A Nanobody Against a Strand and an Acidic Helix on Joining Protein W

The most distinctive residue of this site is a tyrosine that stands on a strand of the target, a broad aromatic face with a polar hydroxyl. Around it lie a phenylalanine, a valine, threonines and lysines from neighboring strand positions, then a short loop with a proline and a glutamate, and beside them a helix rich in glutamate. A binder here has to cover greasy and aromatic surface while coming to terms with several negative charges.

The target is the head-to-tail joining protein W, which helps connect the head and tail of bacteriophage lambda during assembly. The binder is a nanobody, a single antibody domain. Both chains are numbered sequentially as shown, so the binder's numbers do not follow an antibody scheme.

Target sequence: MSINTTETNLEAVRVAINDLVRGERLVKIDFVTPEGYKTAKEYTSVSLEELRELERELVSSLNPTPIMQSLGVEIEF

Starting binder sequence: EVQLVESGGGLVQAGGSLRLSCVASGITVKRNNLAWYRQPPGNERDWVATIYLILTFYADSVKGRFTVSRDNAKNTLYLQMNSLEPEDTATYYCWDSNNNIWGQGTLVTVSS

Folding the sequences together gives this model.
Amino acid sequence: MSINTTETNLEAVRVAINDLVRGERLVKIDFVTPEGYKTAKEYTSVSLEELRELERELVSSLNPTPIMQSLGVEIEF
Amino acid sequence: EVQLVESGGGLVQAGGSLRLSCVASGITVKRNNLAWYRQPPGNERDWVATIYLILTFYADSVKGRFTVSRDNAKNTLYLQMNSLEPEDTATYYCWDSNNNIWGQGTLVTVSS
Repeated sequence: MSINTTETNLEAVRVAINDLVRGERLVKIDFVTPEGYKTAKEYTSVSLEELRELERELVSSLNPTPIMQSLGVEIEF
Repeated sequence: EVQLVESGGGLVQAGGSLRLSCVASGITVKRNNLAWYRQPPGNERDWVATIYLILTFYADSVKGRFTVSRDNAKNTLYLQMNSLEPEDTATYYCWDSNNNIWGQGTLVTVSS
């Protein structure tokens, strides 16, 4: 079974953003690499832009090139 | 030509510091997952540290003593090694996981 660490990290970042927006003073995220190595980082609302940038980078990693589709390019029924 | 070249290794006494560099050429490593591994004499290659986006990851044995960083303008990965111990003696390699490219290694020897 493949481990999709980018999805794991993305979910963790999204939960942390949500918690901070709801008023949590401090959140902790445990990040993981594709190789399974882990680290923990703590964030506050001052760090919110950093978390949103990390969210964007993780999303881009999952969908690195949204393919612009012309009509009929895909095999559709 | 695509390659990673490590430098900065040498002989140092226990408690000392070294900074290793890994310069990439022929590729841009700006957002790549980059790592340091080390191979102690007579042993297998062990993971040391990884930089992934803005995140840094460390093996327990080096946490608090080593710092990995990246300078995108110079296309270079660094490993700052402080409080060196004889057990840190190894050939240190950089690795670009996105391209599966290894450097040739730089030897670090820590004497007691």

Read every effect on binding as a prediction drawn from modeled structures; neither the structures nor the outcomes were measured.

In the starting model, the binder's Phe57, in the second binding loop, covers the most ground, meeting the target's Phe31, Val32, Thr33, Tyr37, Lys38 and Thr39. The binder's Trp47, a framework residue, also rests against target Tyr37. Elsewhere in the second loop, Thr50 meets Thr33, Tyr52 meets Leu58, Leu53 meets Glu57 and Leu58, and Leu55 meets Phe31 and Leu54. From the third loop, Trp95 lies against Glu35. Each round below is compared with the running best, which at first is this starting design.

The first round combines Tyr52Gly + Leu55Pro + Ser97Gly. In the binder, Tyr52 contacts target Leu58, Leu55 contacts Phe31 and Leu54, and Ser97, in the third loop, only grazes Glu35. Together the replacements are predicted to diminish binding strongly, and the starting design remains the running best. The model does not settle on a reliable placement, so new contacts cannot be read. A likely reason is the lost side-chain bulk, since glycine has no side chain to offer Leu58.

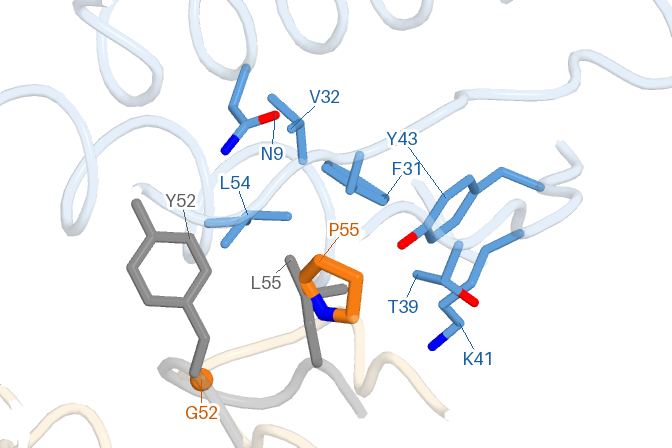
Tyr52Gly and Leu55Pro near target residues Phe31, Leu54 and Lys41, with the variant laid onto the earlier design's pose; old side chains are gray, new ones orange and the target's residues blue. Here and below, any dashes link polar atoms that lie close in one sampled model; a bond that most other predictions lack is treated as absent in the text.

The second round pairs Arg31Ala + Thr50Asn. Arg31, in the binder's first loop, has no lasting contact with the target, while Thr50 sits against target Thr33. The pair is expected to reduce affinity, and it is not carried forward. The binder's position is again uncertain in the model, and the contacts offer no explanation for the loss.

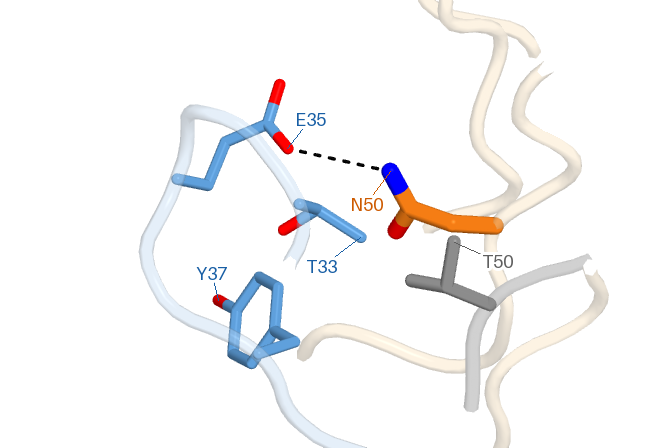
Thr50Asn near target residues Thr33, Glu35 and Tyr37.

The third round joins Arg31Leu + Ile54Trp. Neither old residue holds a steady contact in the starting model, although position 54 lies in the second loop, near the target's acidic helix. Binding is predicted to be diminished by this pair, so the starting design still stands. No dependable arrangement emerges from which to judge what the tryptophan or the leucine does.

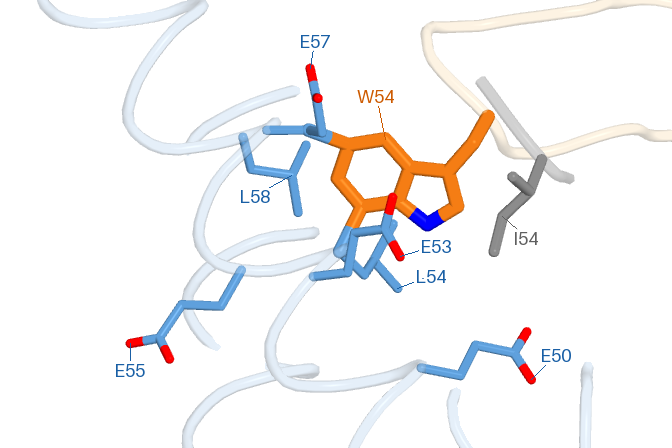
Ile54Trp near target residues Glu50, Glu53, Leu54 and Glu57.

The fourth round brings Val29Tyr + Arg31Leu. Both positions are in the first loop, and neither old side chain steadily touches the target. This pair is predicted to boost binding, and both replacements are carried into the new running best. Tyr29 and Leu31 still make no steady contact themselves. The visible gains are at unchanged binder residues: Lys30 forms a salt bridge with target Glu57, Asn33 hydrogen-bonds to Glu35, and the binder's Tyr37 hydrogen-bonds to the target's Tyr37. Thr50 loses its contact with Thr33. The new charge pairing between Lys30 and Glu57 may account for part of the benefit, but the two replacements are not separated.

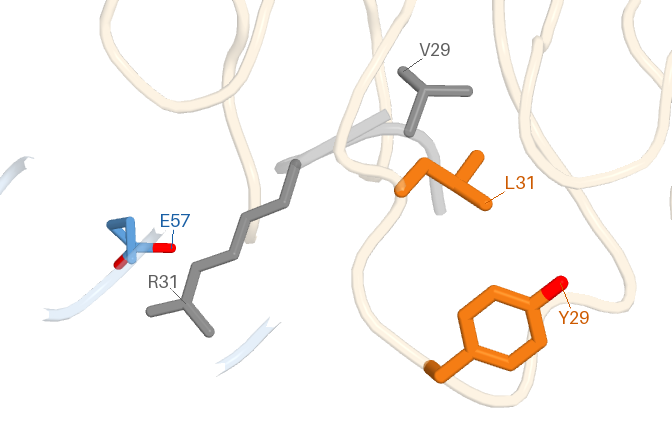
Val29Tyr and Arg31Leu in the first loop, with target residue Glu57.

The fifth round tests Phe57Met + Trp95His. Phe57 still spans Phe31, Val32, Thr33, Tyr37, Lys38 and Thr39 of the target, and Trp95 still rests on Glu35. The outcome is a large predicted loss: the pair is expected to reduce affinity severely, and the running best is unchanged. The new placement is unreliable. Methionine is greasy but not aromatic, which may make it a poorer partner for Phe31 and Tyr37, though the histidine could share the blame.

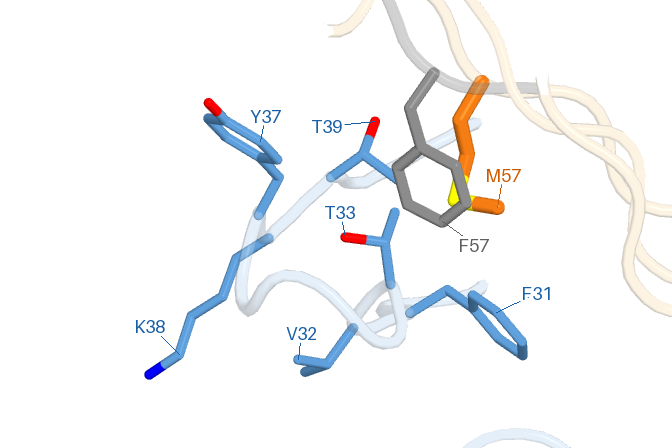
Phe57Met near target residues Phe31, Val32, Thr33, Tyr37, Lys38 and Thr39.

The sixth round keeps an aromatic ring at 57, with Phe57Tyr + Ser97Trp. Phe57 has the same broad contact as before, and Ser97 now hydrogen-bonds to target Glu35. Here too binding is predicted to be diminished greatly, and neither replacement is kept. With no trustworthy pose for the variant, the cause stays open; the hydroxyl that tyrosine adds may sit badly in a largely greasy contact, or the bulky tryptophan may be at fault.

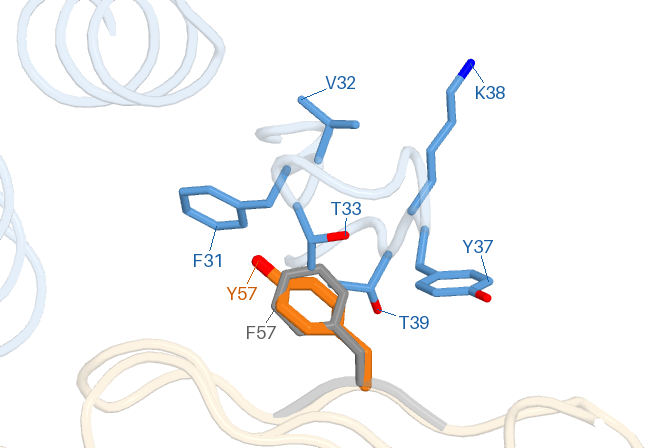
Phe57Tyr near target residues Phe31, Thr33, Tyr37 and Thr39, with the variant laid onto the earlier design's pose.

The seventh round returns to the same tyrosine in different company: Asn33Ser + Phe57Tyr + Trp95Phe. Asn33 hydrogen-bonds to Glu35, Trp95 lies against that same glutamate, and Phe57 covers its usual strand surface. This trio is expected to reduce affinity by a wide margin, leaving the running best in place. The modeled position is not dependable. Tyrosine's added polarity at 57 is again a possible reason, but three simultaneous changes prevent a firm assignment.

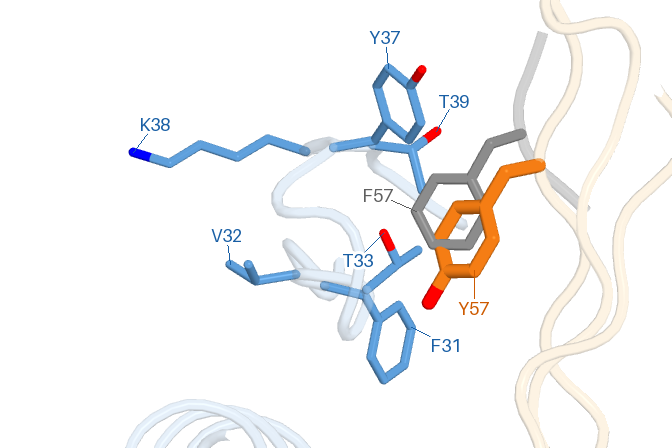
Phe57Tyr near target residues Phe31, Val32, Tyr37 and Lys38.

The eighth round combines Lys30Arg + Ser97Val. Lys30 has its salt bridge to target Glu57, and Ser97 its hydrogen bond to Glu35. The pair is predicted to diminish binding, and the running best holds. This time the contacts can be read: Arg30 preserves the salt bridge, Val97 rests against Glu35, and Trp95 loses its own contact with that glutamate. Since the charge pair survives, the disturbance around Glu35 is the likelier source of the loss.

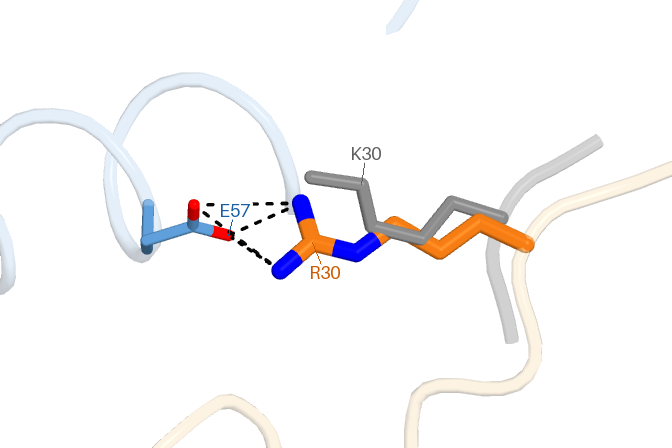
Lys30Arg near target residue Glu57.

The ninth round makes Tyr29Ile + Tyr52Phe. Tyr29 has no lasting contact, whereas Tyr52 now hydrogen-bonds to target Thr6 and lies against Thr33 and Pro34. The prediction is a severe drop: these replacements are expected to reduce affinity greatly and are set aside. The variant has no reliable pose. Phenylalanine lacks tyrosine's hydroxyl, so a lost polar contact is a plausible contributor, with the effect of Ile29 unresolved.

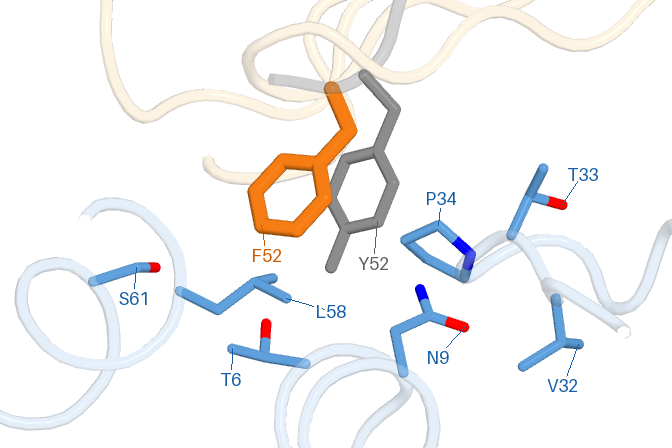
Tyr52Phe near target residues Thr6, Thr33 and Pro34.

The tenth round has Tyr29Lys + Ile54Trp + Trp95Lys. Tyr29 makes no steady contact, Ile54 now meets Glu53 and Leu54 on the target's helix, and Trp95 lies against Glu35. The trio is predicted to boost binding by a large margin, and all three replacements enter the new running best. Trp54 reaches across Glu50, Glu53, Leu54 and Glu57. Lys29 comes only marginally near Phe77, Lys95 has no steady contact, and Ser97 gives up its hydrogen bond to Glu35. Tryptophan's larger surface on the helix is a likely contributor, yet the same Ile54Trp accompanied a predicted loss in the third round, so it is not enough in every setting.

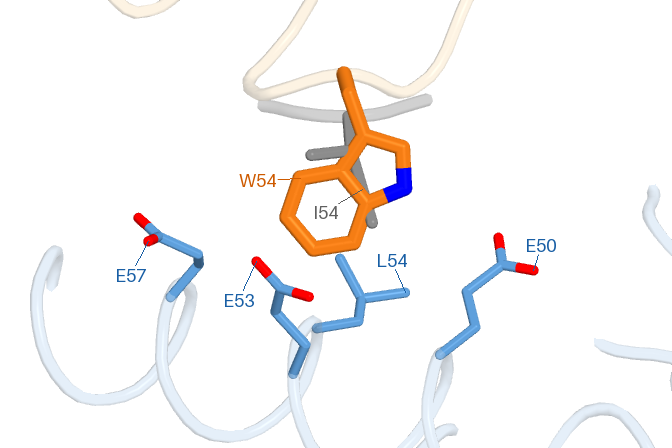
Ile54Trp near target residues Glu50, Glu53, Leu54 and Glu57.

The eleventh round sets Asn33His + Phe57His. Asn33 hydrogen-bonds to target Glu35, and Phe57 keeps its wide contact with the strands. Binding is predicted to be diminished heavily by the pair, and the running best does not change. The model gives no firm placement. Histidine is aromatic but smaller and more polar than phenylalanine, which may weaken the cover over Phe31 and Tyr37.

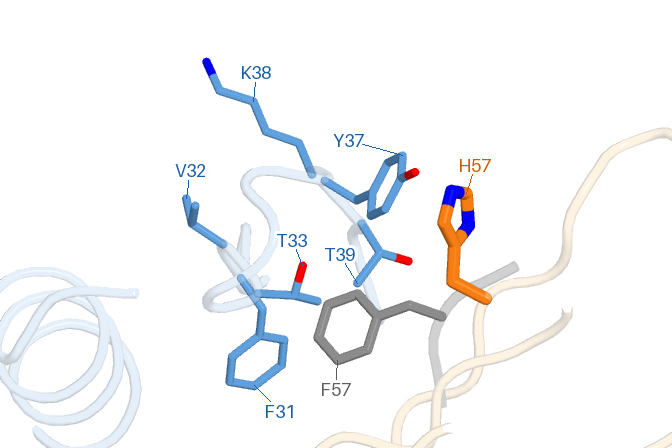
Phe57His near target residues Phe31, Val32, Thr33, Tyr37, Lys38 and Thr39.

The twelfth round pairs Tyr52His + Leu55Pro. Tyr52 lies against target Thr33 and Pro34, while Leu55 contacts Phe31, Lys41 and Leu54. Affinity is expected to be reduced drastically, and both old residues stay. The new contacts cannot be trusted. Both replacements are smaller than what they replace, so lost greasy cover is a reasonable inference, without showing which one matters more.

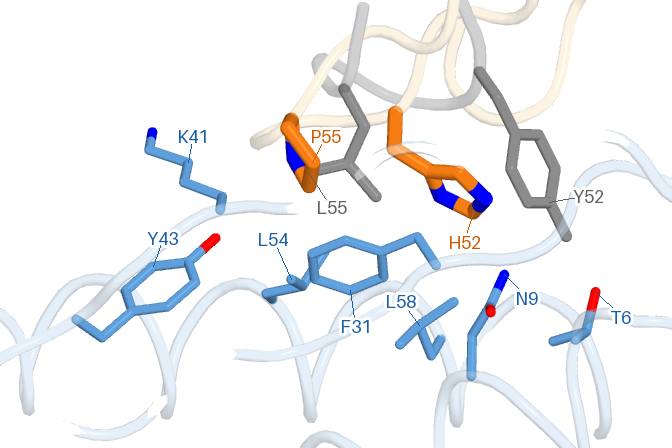
Tyr52His and Leu55Pro near target residues Thr6, Phe31, Lys41 and Leu54.

The thirteenth round changes three contact residues at once: Tyr52Thr + Trp54Lys + Phe57Asp. Tyr52 touches Thr33 and Pro34, Trp54 spans Glu50, Glu53, Leu54 and Glu57, and Phe57 covers Phe31 through Thr33 and Tyr37 through Thr39. The trio is predicted to diminish binding very strongly, and none of it is retained. No dependable pose results. Three aromatic side chains disappear together, a likely reason for the loss even though lysine's charge should be compatible with the helix's glutamates.

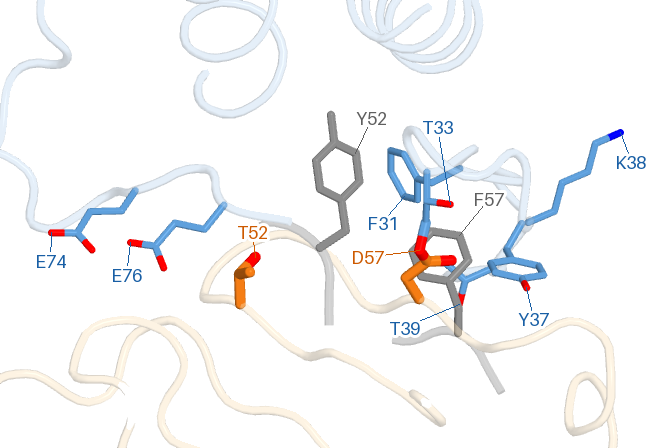
Phe57Asp and Tyr52Thr near target residues Phe31, Thr33, Tyr37 and Thr39.

The fourteenth round makes two modest changes, Leu55Ile + Ser97Ala. Leu55 contacts Phe31, Lys41 and Leu54 of the target, and Ser97 has only a marginal contact with Glu35. The pair is expected to enhance affinity, and both replacements join the running best. Ile55 meets the same three target residues, and Ala97 stays equally marginal at Glu35. The contacts therefore do not explain the gain, nor do they divide it between the two.

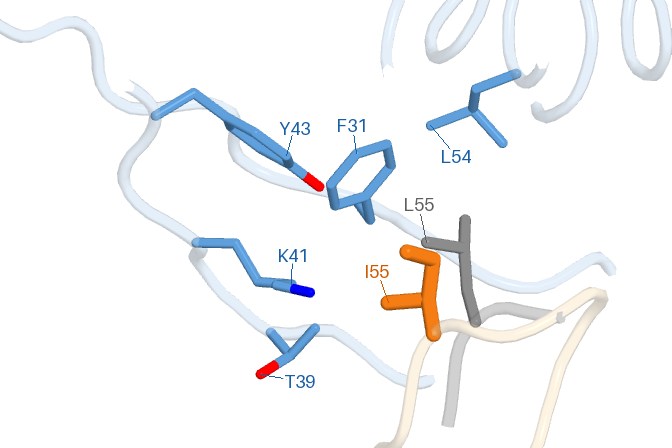
Leu55Ile near target residues Phe31, Lys41 and Leu54.

The fifteenth round brings together Lys30Arg + Asn33Ser + Trp54Tyr. Lys30 forms its salt bridge with Glu57, Asn33 hydrogen-bonds to Glu35, and Trp54 both hydrogen-bonds to Glu50 and lies across Glu50, Glu53, Leu54 and Glu57. A large loss is computed: the trio is predicted to diminish binding markedly, and the running best stands. Arg30 and Tyr54 have no steady target contact, Ser33 moves against Pro34, and Leu53 loses Glu57, while Thr50 regains Thr33. The smaller ring at 54 may give up too much helix surface, though the lost salt bridge could matter as well.

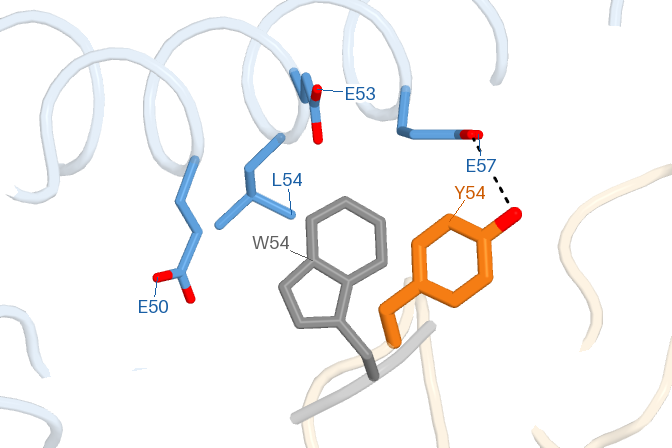
Trp54Tyr near target residues Glu50, Glu53, Leu54 and Glu57.

The sixteenth round places Phe57Ile + Ala97Ser. Phe57 has its full strand contact, and Ala97 only skims Glu35. The pair is expected to reduce affinity sharply and is not adopted. Ile57 keeps only Tyr37 and Thr39, and Ser97 is as marginal as the alanine was. Leu53 gains Leu54, but Trp54 loses both its hydrogen bond and its close contact with Glu50. Isoleucine's smaller, nonaromatic side chain probably leaves too much of the strand uncovered.

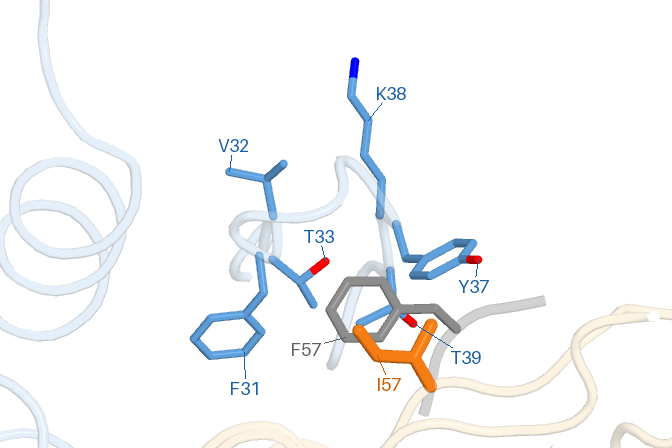
Phe57Ile near target residues Phe31, Val32, Thr33, Tyr37, Lys38 and Thr39.

The seventeenth round tests Tyr52Leu + Ile55Asp. Tyr52 lies against Thr33 and Pro34, and Ile55 against Phe31, Lys41 and Leu54. Binding is predicted to be diminished by a large amount, so the earlier residues are kept. The binder sits differently on the target in this model: Leu52 meets Leu54, while Asp55 touches Lys41 and hydrogen-bonds to Tyr43. Aspartate's charge can suit Lys41, but it is a poor substitute for isoleucine's greasy contact with Phe31 and Leu54, which may help explain the change.

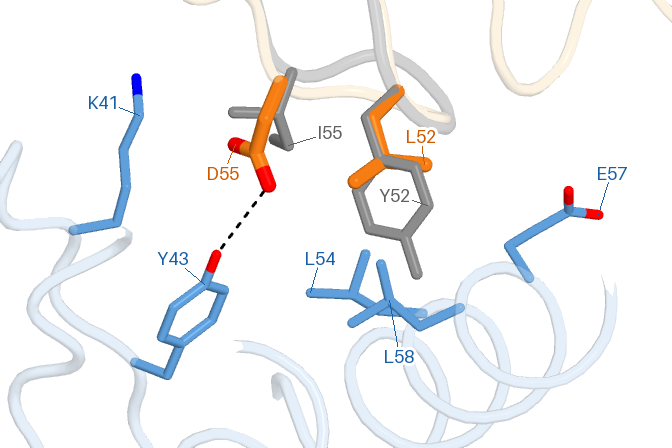
Tyr52Leu and Ile55Asp near target residues Lys41, Tyr43 and Leu54, with the old binder laid onto the new pose.

The overall best is the design from the fourteenth round. Relative to the start it carries Val29Lys + Arg31Leu + Ile54Trp + Leu55Ile + Trp95Lys + Ser97Ala, and it is predicted to bind far better than the starting design.

Final binder sequence: EVQLVESGGGLVQAGGSLRLSCVASGITKKLNNLAWYRQPPGNERDWVATIYLWITFYADSVKGRFTVSRDNAKNTLYLQMNSLEPEDTATYYCKDANNNIWGQGTLVTVSS

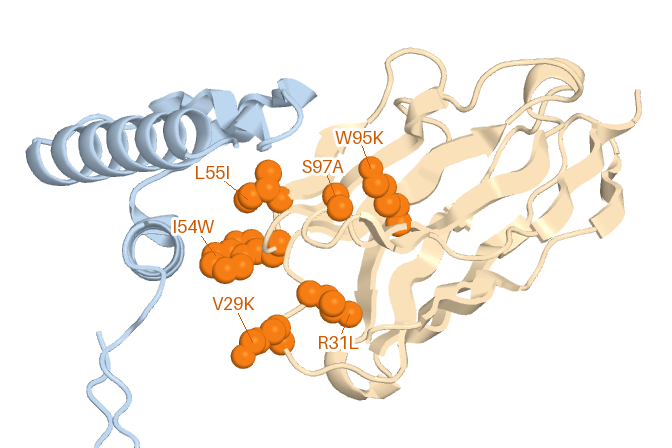
The whole final complex, with the target pale blue, the binder pale orange and the side chains that differ from the start shown as orange spheres.

What the predictions favor is an aromatic and greasy second loop, with polar contacts at its edge. Phe57 is the center of it. Methionine, tyrosine, histidine, aspartate and isoleucine all accompany large predicted losses there, always alongside another change, so the consistent advice is to keep phenylalanine over Phe31, Tyr37 and their neighbors. The binder's Trp47 supports the same target tyrosine and was never varied.

Tyr52 also appears worth keeping against Thr33 and Pro34, since glycine, phenylalanine, histidine, threonine and leucine all belong to losing combinations. Position 55 seems to want a branched greasy side chain facing Phe31, Lys41 and Leu54: isoleucine is in the best design, leucine served before it, and proline and aspartate appear only in losses. On the acidic helix, tryptophan at 54 is favored in the later designs, where it covers Glu50, Glu53, Leu54 and Glu57, but its benefit seems to depend on its surroundings. Leu53, never varied, adds contact with Glu57 and Leu58.

At the edge, Lys30 pairs its positive charge with Glu57, and Asn33 hydrogen-bonds to Glu35. Replacements at both accompany losses, but never alone. Positions 29, 31, 95 and 97 make little or no steady contact in the best model, so its lysines, leucine and alanine there are choices that the predictions support without explaining. The main things to avoid are shrinking the aromatic cover, placing negative charge in the greasy contact, and assuming that a replacement helpful in one setting will help in another.